# Fitting a nanobody to a helical face of a viral sulfhydryl oxidase

This site on the FAD-linked sulfhydryl oxidase of African swine fever virus poses a mixed chemical problem: a binder has to cover exposed aromatic and aliphatic side chains while accommodating the charged and polar groups between them. Every structure and outcome here is computed, not measured in an assay.

Target sequence: MLHWGPKFWRALHLYAIFFSDAPNWKEKYEAIQWILNFIESLPCTMCRHHAFSYLTKNPLTLNNSEDFQYWTFAFHNNVNKRLNKKIISWSEYKNIYEQSILKTIEYGKTDFIGAWSSL

Starting nanobody: EVQLVESGGGLVQPGGSLRLSCAASGFSFTRNDIIGWVRRAPGKGEELVAYIIPIIFYTDYADSVKGRFTISADISKNTAYLQMNSLRVEDTAVYYCAKGRRFGGEVFDHWGQGTLVTVSS

Computed backbone of the complex, before any changes:
Amino acid sequence: MLHWGPKFWRALHLYAIFFSDAPNWKEKYEAIQWILNFIESLPCTMCRHHAFSYLTKNPLTLNNSEDFQYWTFAFHNNVNKRLNKKIISWSEYKNIYEQSILKTIEYGKTDFIGAWSSL
Amino acid sequence: EVQLVESGGGLVQPGGSLRLSCAASGFSFTRNDIIGWVRRAPGKGEELVAYIIPIIFYTDYADSVKGRFTISADISKNTAYLQMNSLRVEDTAVYYCAKGRRFGGEVFDHWGQGTLVTVSS
Repeated sequence: MLHWGPKFWRALHLYAIFFSDAPNWKEKYEAIQWILNFIESLPCTMCRHHAFSYLTKNPLTLNNSEDFQYWTFAFHNNVNKRLNKKIISWSEYKNIYEQSILKTIEYGKTDFIGAWSSL
Repeated sequence: EVQLVESGGGLVQPGGSLRLSCAASGFSFTRNDIIGWVRRAPGKGEELVAYIIPIIFYTDYADSVKGRFTISADISKNTAYLQMNSLRVEDTAVYYCAKGRRFGGEVFDHWGQGTLVTVSS
């Protein structure tokens, strides 16, 4: 069963994964606008409020792709902890991320991020 | 009509400090609004030295000014500030306040008149 959560989490994590390792200020600004649009696209009013509150308390880290990935990872864990869902370590995220990239390149889309999101 | 009025420029010796202000009118801040300080030195192009998105508390700086300059905003006064410390001769420029909002195209769509900062012994 497809849930809106896995699709939104996948989009968020993939954006950070393909973010530049040496971003210029326009790329950082574009990422900020993307995140604001992402939050506004969440289908639940409480989800939008929580996500915006998290963003204002935890400013985006956009110095490189890994910093942005860590922000998305911490945000996802924060949401899951509040909802009594599975959280993962940074090392688990990095392993899952590497596996997803390899499978996406080799065999098309594999939704390992969706498994984290669906739990 | 959106208007941006800079103030606080002047002559200062190396190592000194100045505080620039950008008084804005004709709009209220939203989540997407960005205020930036852009400088133009003689014989050089434009450099975005700092920007702020006030509603989400996001700031960023050019490497050339990190640790010396601080951008801030007072939403209730519709005003942005650039605190410039440890000024160097190479900071000499006309400083423009600029405002923008939208993703895509030109980021900054309104500009102030500029204020001259001269750093000289």

Numbering runs sequentially along each chain, with no antibody scheme. Each round mutates the current lead, the best nanobody so far.

## CDR3 and the target's aromatic helix

Round 1 combines F103H and V107L. Binder F103 rests on target E30 and Q33, and binder V107 on target W25 and Y29. The variant is predicted to fall far short of the starting design, which stays. It yields no reliable pose, so contacts cannot explain the drop.

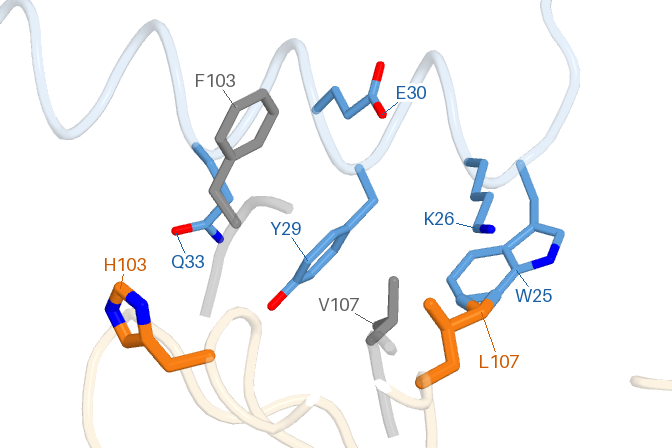
F103H and V107L near target W25, Y29, E30 and Q33, with old side chains gray, new ones orange and target residues blue. Dashes in these pictures mark polar contacts in a single prediction; the text counts only contacts that most of the models share.

Round 2 pairs R102L with V107P. The arginine only grazes target Y29, while the valine lies against target W25 and Y29. These mutations are expected to boost affinity greatly, and both carry forward. Binder P107 keeps the valine's partners, while L102 packs against target Y29 and makes backbone hydrogen bonds to it and Q33. Leucine may settle the loop against the helix, though neither mutation is isolated.

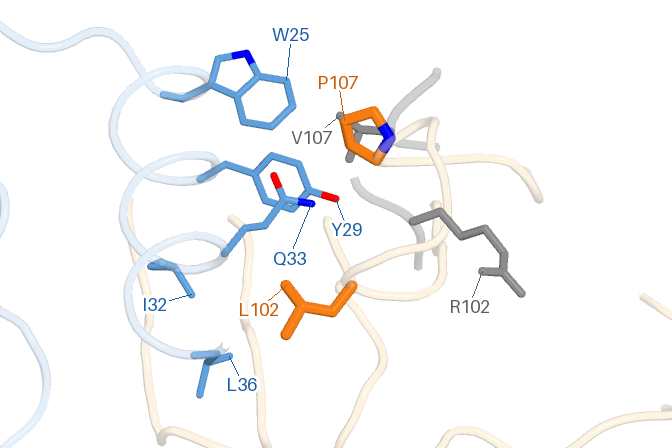
R102L and V107P near target W25, Y29 and Q33, with the old binder laid onto the new pose.

## CDR2 alongside CDR3

Round 3 makes Y51V, replacing a tyrosine that skirts target W25, K28 and Y29. The variant is predicted to bind slightly better and becomes the current lead. Valine nestles against target W25, and a close approach between binder K66 and target K28 disappears. A neater fit and less charge repulsion could both contribute.

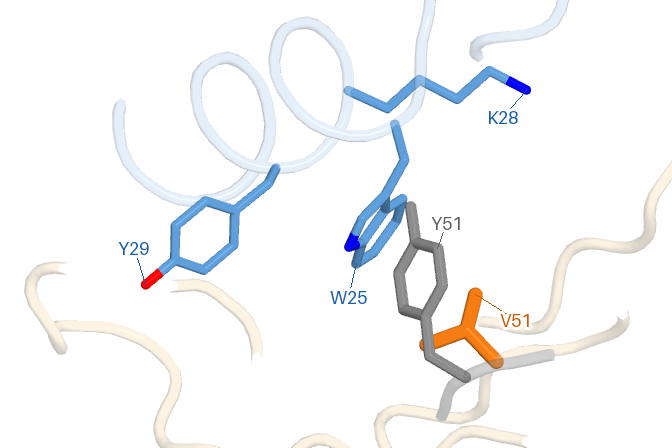
Y51V beside target W25, K28 and Y29.

Round 4 tries F57G and P107D. The phenylalanine leans on target T56, the proline on target W25 and Y29. The modelled nanobody is about as able to bind as before, so the lead stands. Glycine merely brushes target P59 and aspartate finds no lasting partner, but a salt bridge from binder R31 to target E40 may compensate.

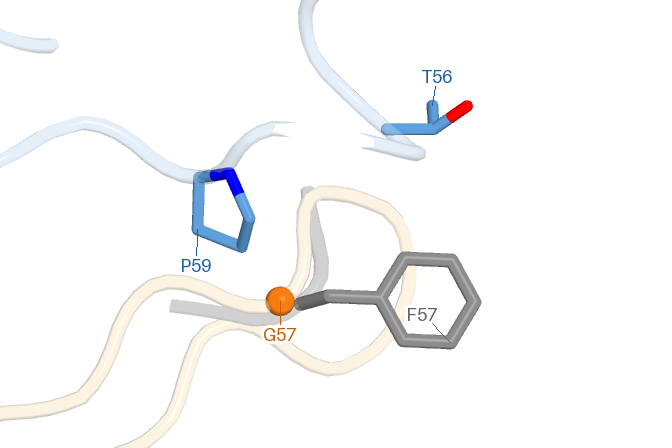
F57G beside target T56 and P59.

Round 5 introduces I53V and F103G, where the isoleucine contacts target I32 and the phenylalanine target Q33 and L36. Predicted binding parallels the lead, and neither is kept. Both smaller residues hardly reach the target, but binder I34 picks up target W25 and binder I56 picks up target I32, perhaps offsetting the loss.

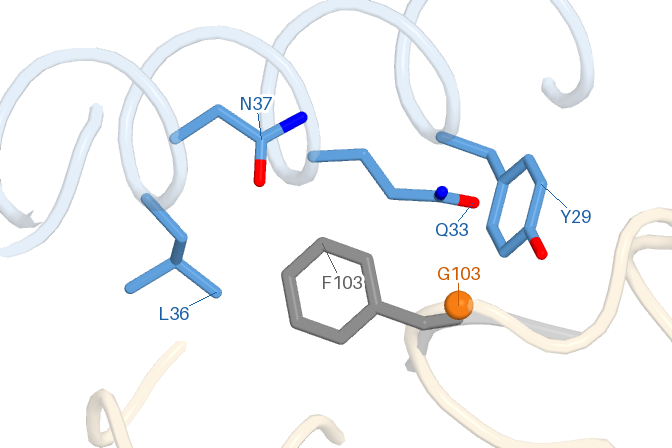
F103G with target Y29, Q33, L36 and N37.

Round 6 tests G104W and E106N. The glycine has a backbone hydrogen bond to target Y29, which the glutamate only skims. The pair is expected to leave affinity about unchanged and is set aside. Both replacements make only glancing contact, suggesting that the added ring finds no pocket.

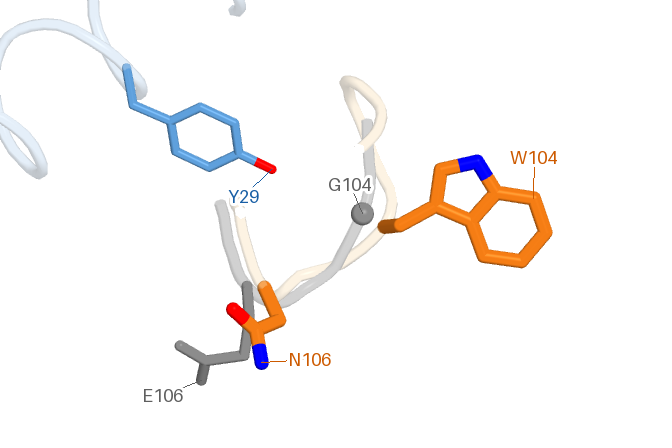
G104W and E106N near target Y29.

Round 7 combines V51Y and I53V, at positions touching target W25 and I32 respectively. Relative to the lead, which stays, modelled binding is about the same. Each replacement keeps its partner, which may explain the tolerance.

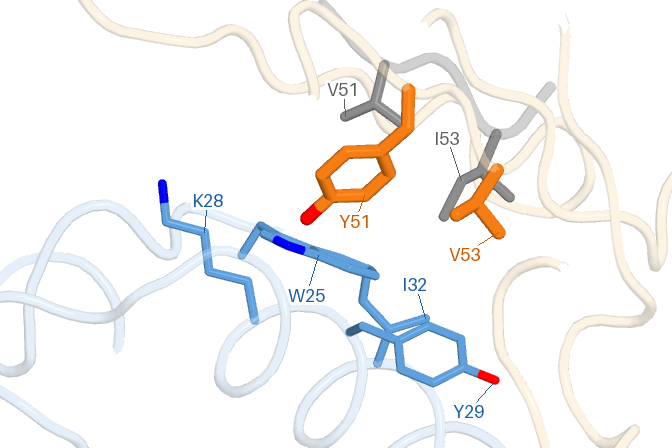
V51Y and I53V with target W25, K28, Y29 and I32.

Round 8 makes G105D, at a glycine on the fringe of target Y29. The nanobody is predicted to remain about as able to bind, and glycine is retained. Aspartate scarcely reaches target K26 and Y29, so its charge probably has little to act on.

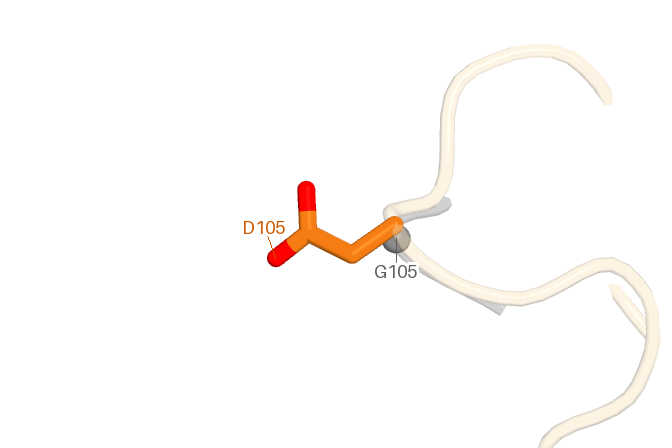
G105D, with no target residue close enough to draw.

## CDR1, CDR2 and the interface rim

Round 9 pairs I34W with Y58M. Binder I34 sits on target Y29, while binder Y58 spans target W25, I32, L60 and L62. Computed binding is far below the lead's, and both are dropped. Tryptophan contacts target W25, Y29 and I32, and methionine keeps all the tyrosine's partners except W25. Binder I53 and I56 lose target I32 and F52 respectively, so the added bulk may displace CDR2, though either mutation could be responsible.

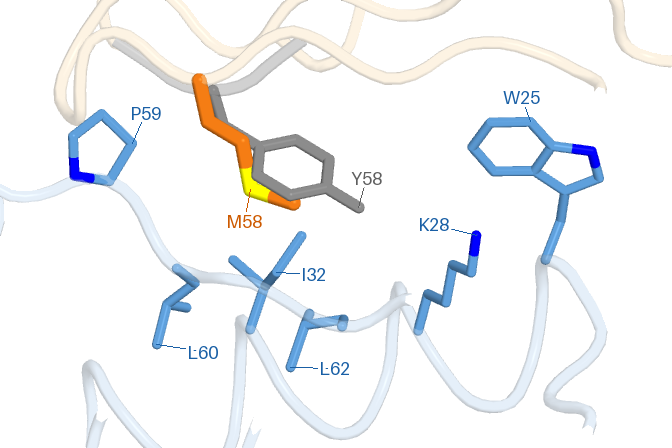
Y58M among target W25, I32, L60 and L62.

Round 10 takes F57G alone, removing the ring that rests on target T56. This is not expected to alter affinity appreciably, and the lead is unchanged. Glycine again just grazes target P59 while binder R31 pairs with target E40, so the ring appears dispensable.

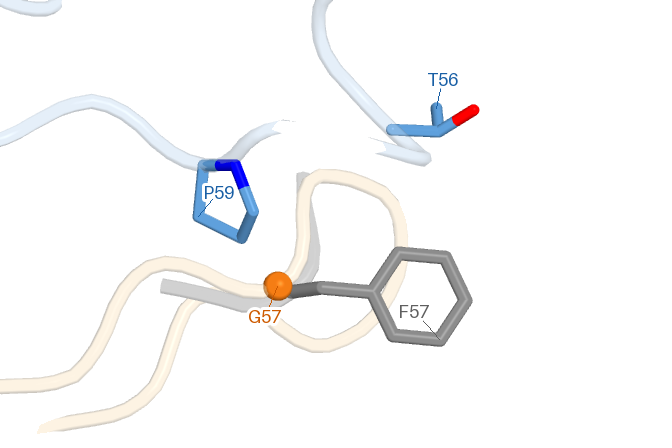
F57G near target T56 and P59.

Round 11 tries E106V, where glutamate lightly touches target Y29. The variant is predicted to bind about as well as the lead and is not adopted. Valine is equally peripheral, so it probably buries little surface.

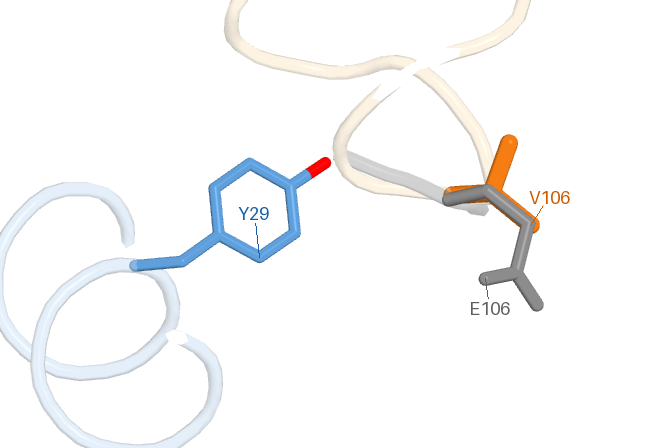
E106V beside target Y29.

Round 12 combines Y58W and R101M. The tyrosine covers target W25, I32, L60 and L62, and the arginine makes a backbone hydrogen bond to target Y29. The modelled nanobody is slightly less able to bind, so the lead holds. Tryptophan trades target W25 for K28 and hydrogen-bonds to the target L60 backbone. Binder positions 101 and 104 lose their bonds to target Y29, which may outweigh that gain.

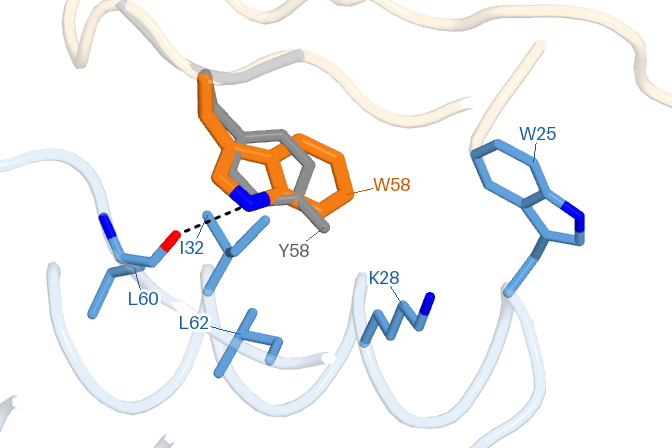
Y58W among target W25, K28, I32, L60 and L62.

## Around target W25, Y29 and L36

Round 13 joins V51Y and F103G. The valine contacts target W25, the phenylalanine target Q33 and L36. Predicted binding underperforms the lead by a wide margin, and the pair is discarded. Tyrosine makes only loose contacts, glycine forms a backbone hydrogen bond to target Y29, and binder K66 again approaches target K28. Binder I55 and I56 both leave target F52. Each mutation is tolerated alongside I53V, so the cost seems to depend on the combination.

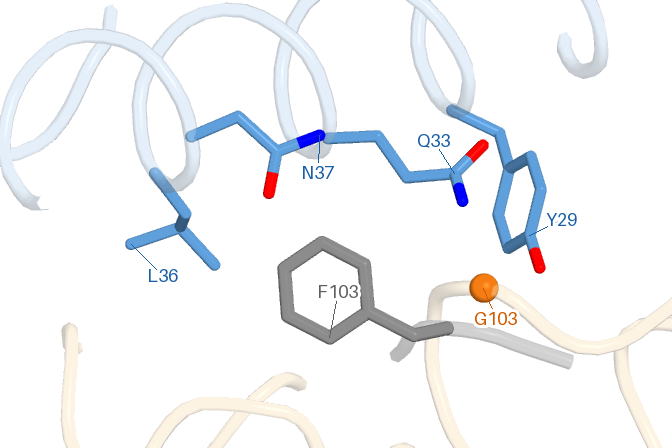
F103G near target Y29, Q33, L36 and N37.

Round 14 makes P107R, replacing the proline against target W25 and Y29. It is expected to raise affinity, and the variant becomes the current lead. Arginine has no persistent target contact, but binder G105 and E106 gain backbone hydrogen bonds to target Y29 and W25 respectively. The benefit may come through loop shape. Simply removing proline seems insufficient, since the P107D variant in round 4 shows no gain.

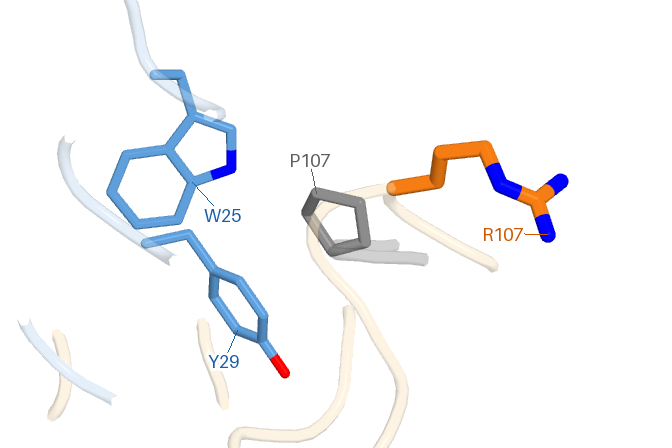
P107R with target W25 and Y29.

Round 15 tests I56W and L102I. Binder I56 lies on target F52 and L55, while binder L102 touches target L36 and has backbone hydrogen bonds to target Y29 and Q33. The variant is predicted to bind worse than the lead, which stays. Both positions keep their partners and add others, but the hydrogen bonds from binder K66 to target N63 and binder E106 to target W25 vanish. Extra local packing may compromise the fit elsewhere.

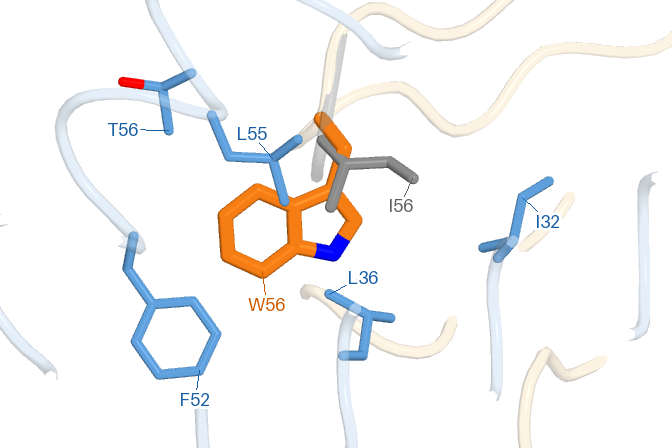
I56W among target L36, F52, L55 and T56.

Round 16 introduces I34R, where isoleucine touches target W25 and Y29. The modelled nanobody is less able to bind, so isoleucine stays. Arginine keeps only target Y29, and binder E106 loses its bond to target W25. A long, charged side chain probably fits these rings less well than a compact hydrophobic one.

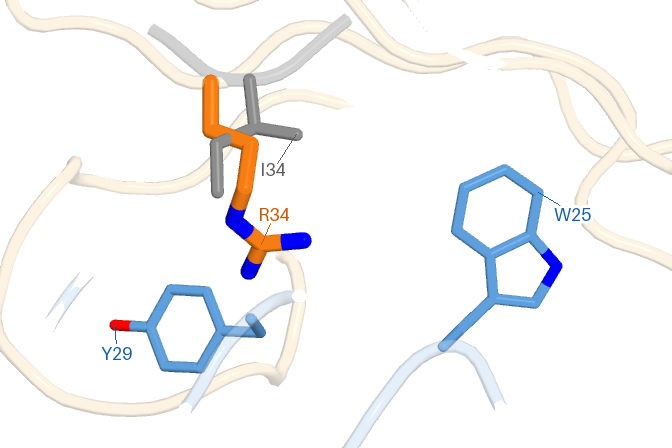
I34R beside target W25 and Y29.

## The whole interface

The best design overall comes from round 14. It carries Y51V, R102L and V107R relative to the start and is predicted to bind far better than that design.

Final nanobody: EVQLVESGGGLVQPGGSLRLSCAASGFSFTRNDIIGWVRRAPGKGEELVAVIIPIIFYTDYADSVKGRFTISADISKNTAYLQMNSLRVEDTAVYYCAKGRLFGGERFDHWGQGTLVTVSS

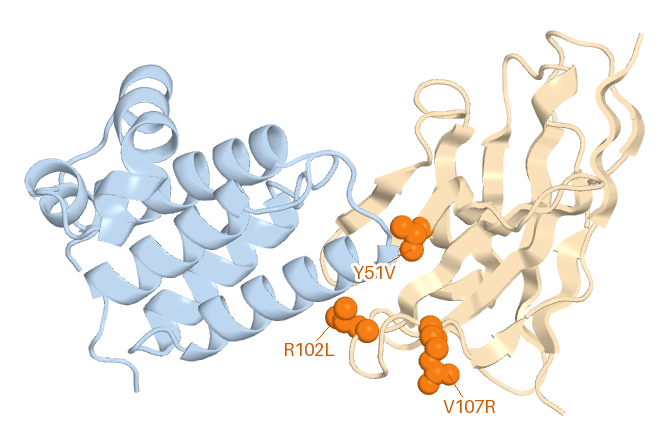
The final complex, with the target pale blue, the binder pale orange and side chains that differ from the start as orange spheres.

The predictions favor compact hydrophobic side chains around target W25 and Y29, supplied by binder I34, L48 and, by a slight margin, V51. They also favor a CDR3 that makes backbone hydrogen bonds along this helix, with binder L102 against target L36 and arginine at 107, apparently acting indirectly.

In the preferred CDR2, binder I55 and I56 cover target F52, and binder Y58 lies across target I32, L60 and L62. Binder D60 forms a salt bridge with target K28, and framework residue K66 hydrogen-bonds to target N63. The roles of binder L48, I55, D60 and K66 rest on modelled contacts alone, since none is mutated.

Changes at binder positions 57 and 104 to 106 make little predicted difference. The predictions argue against arginine at 34, against the tested pairs that put tryptophan at 34, 56 or, more mildly, 58, and against combining F103H with V107L or V51Y with F103G. On this surface, they favor preserving the fit of all three loops over adding bulk at one spot.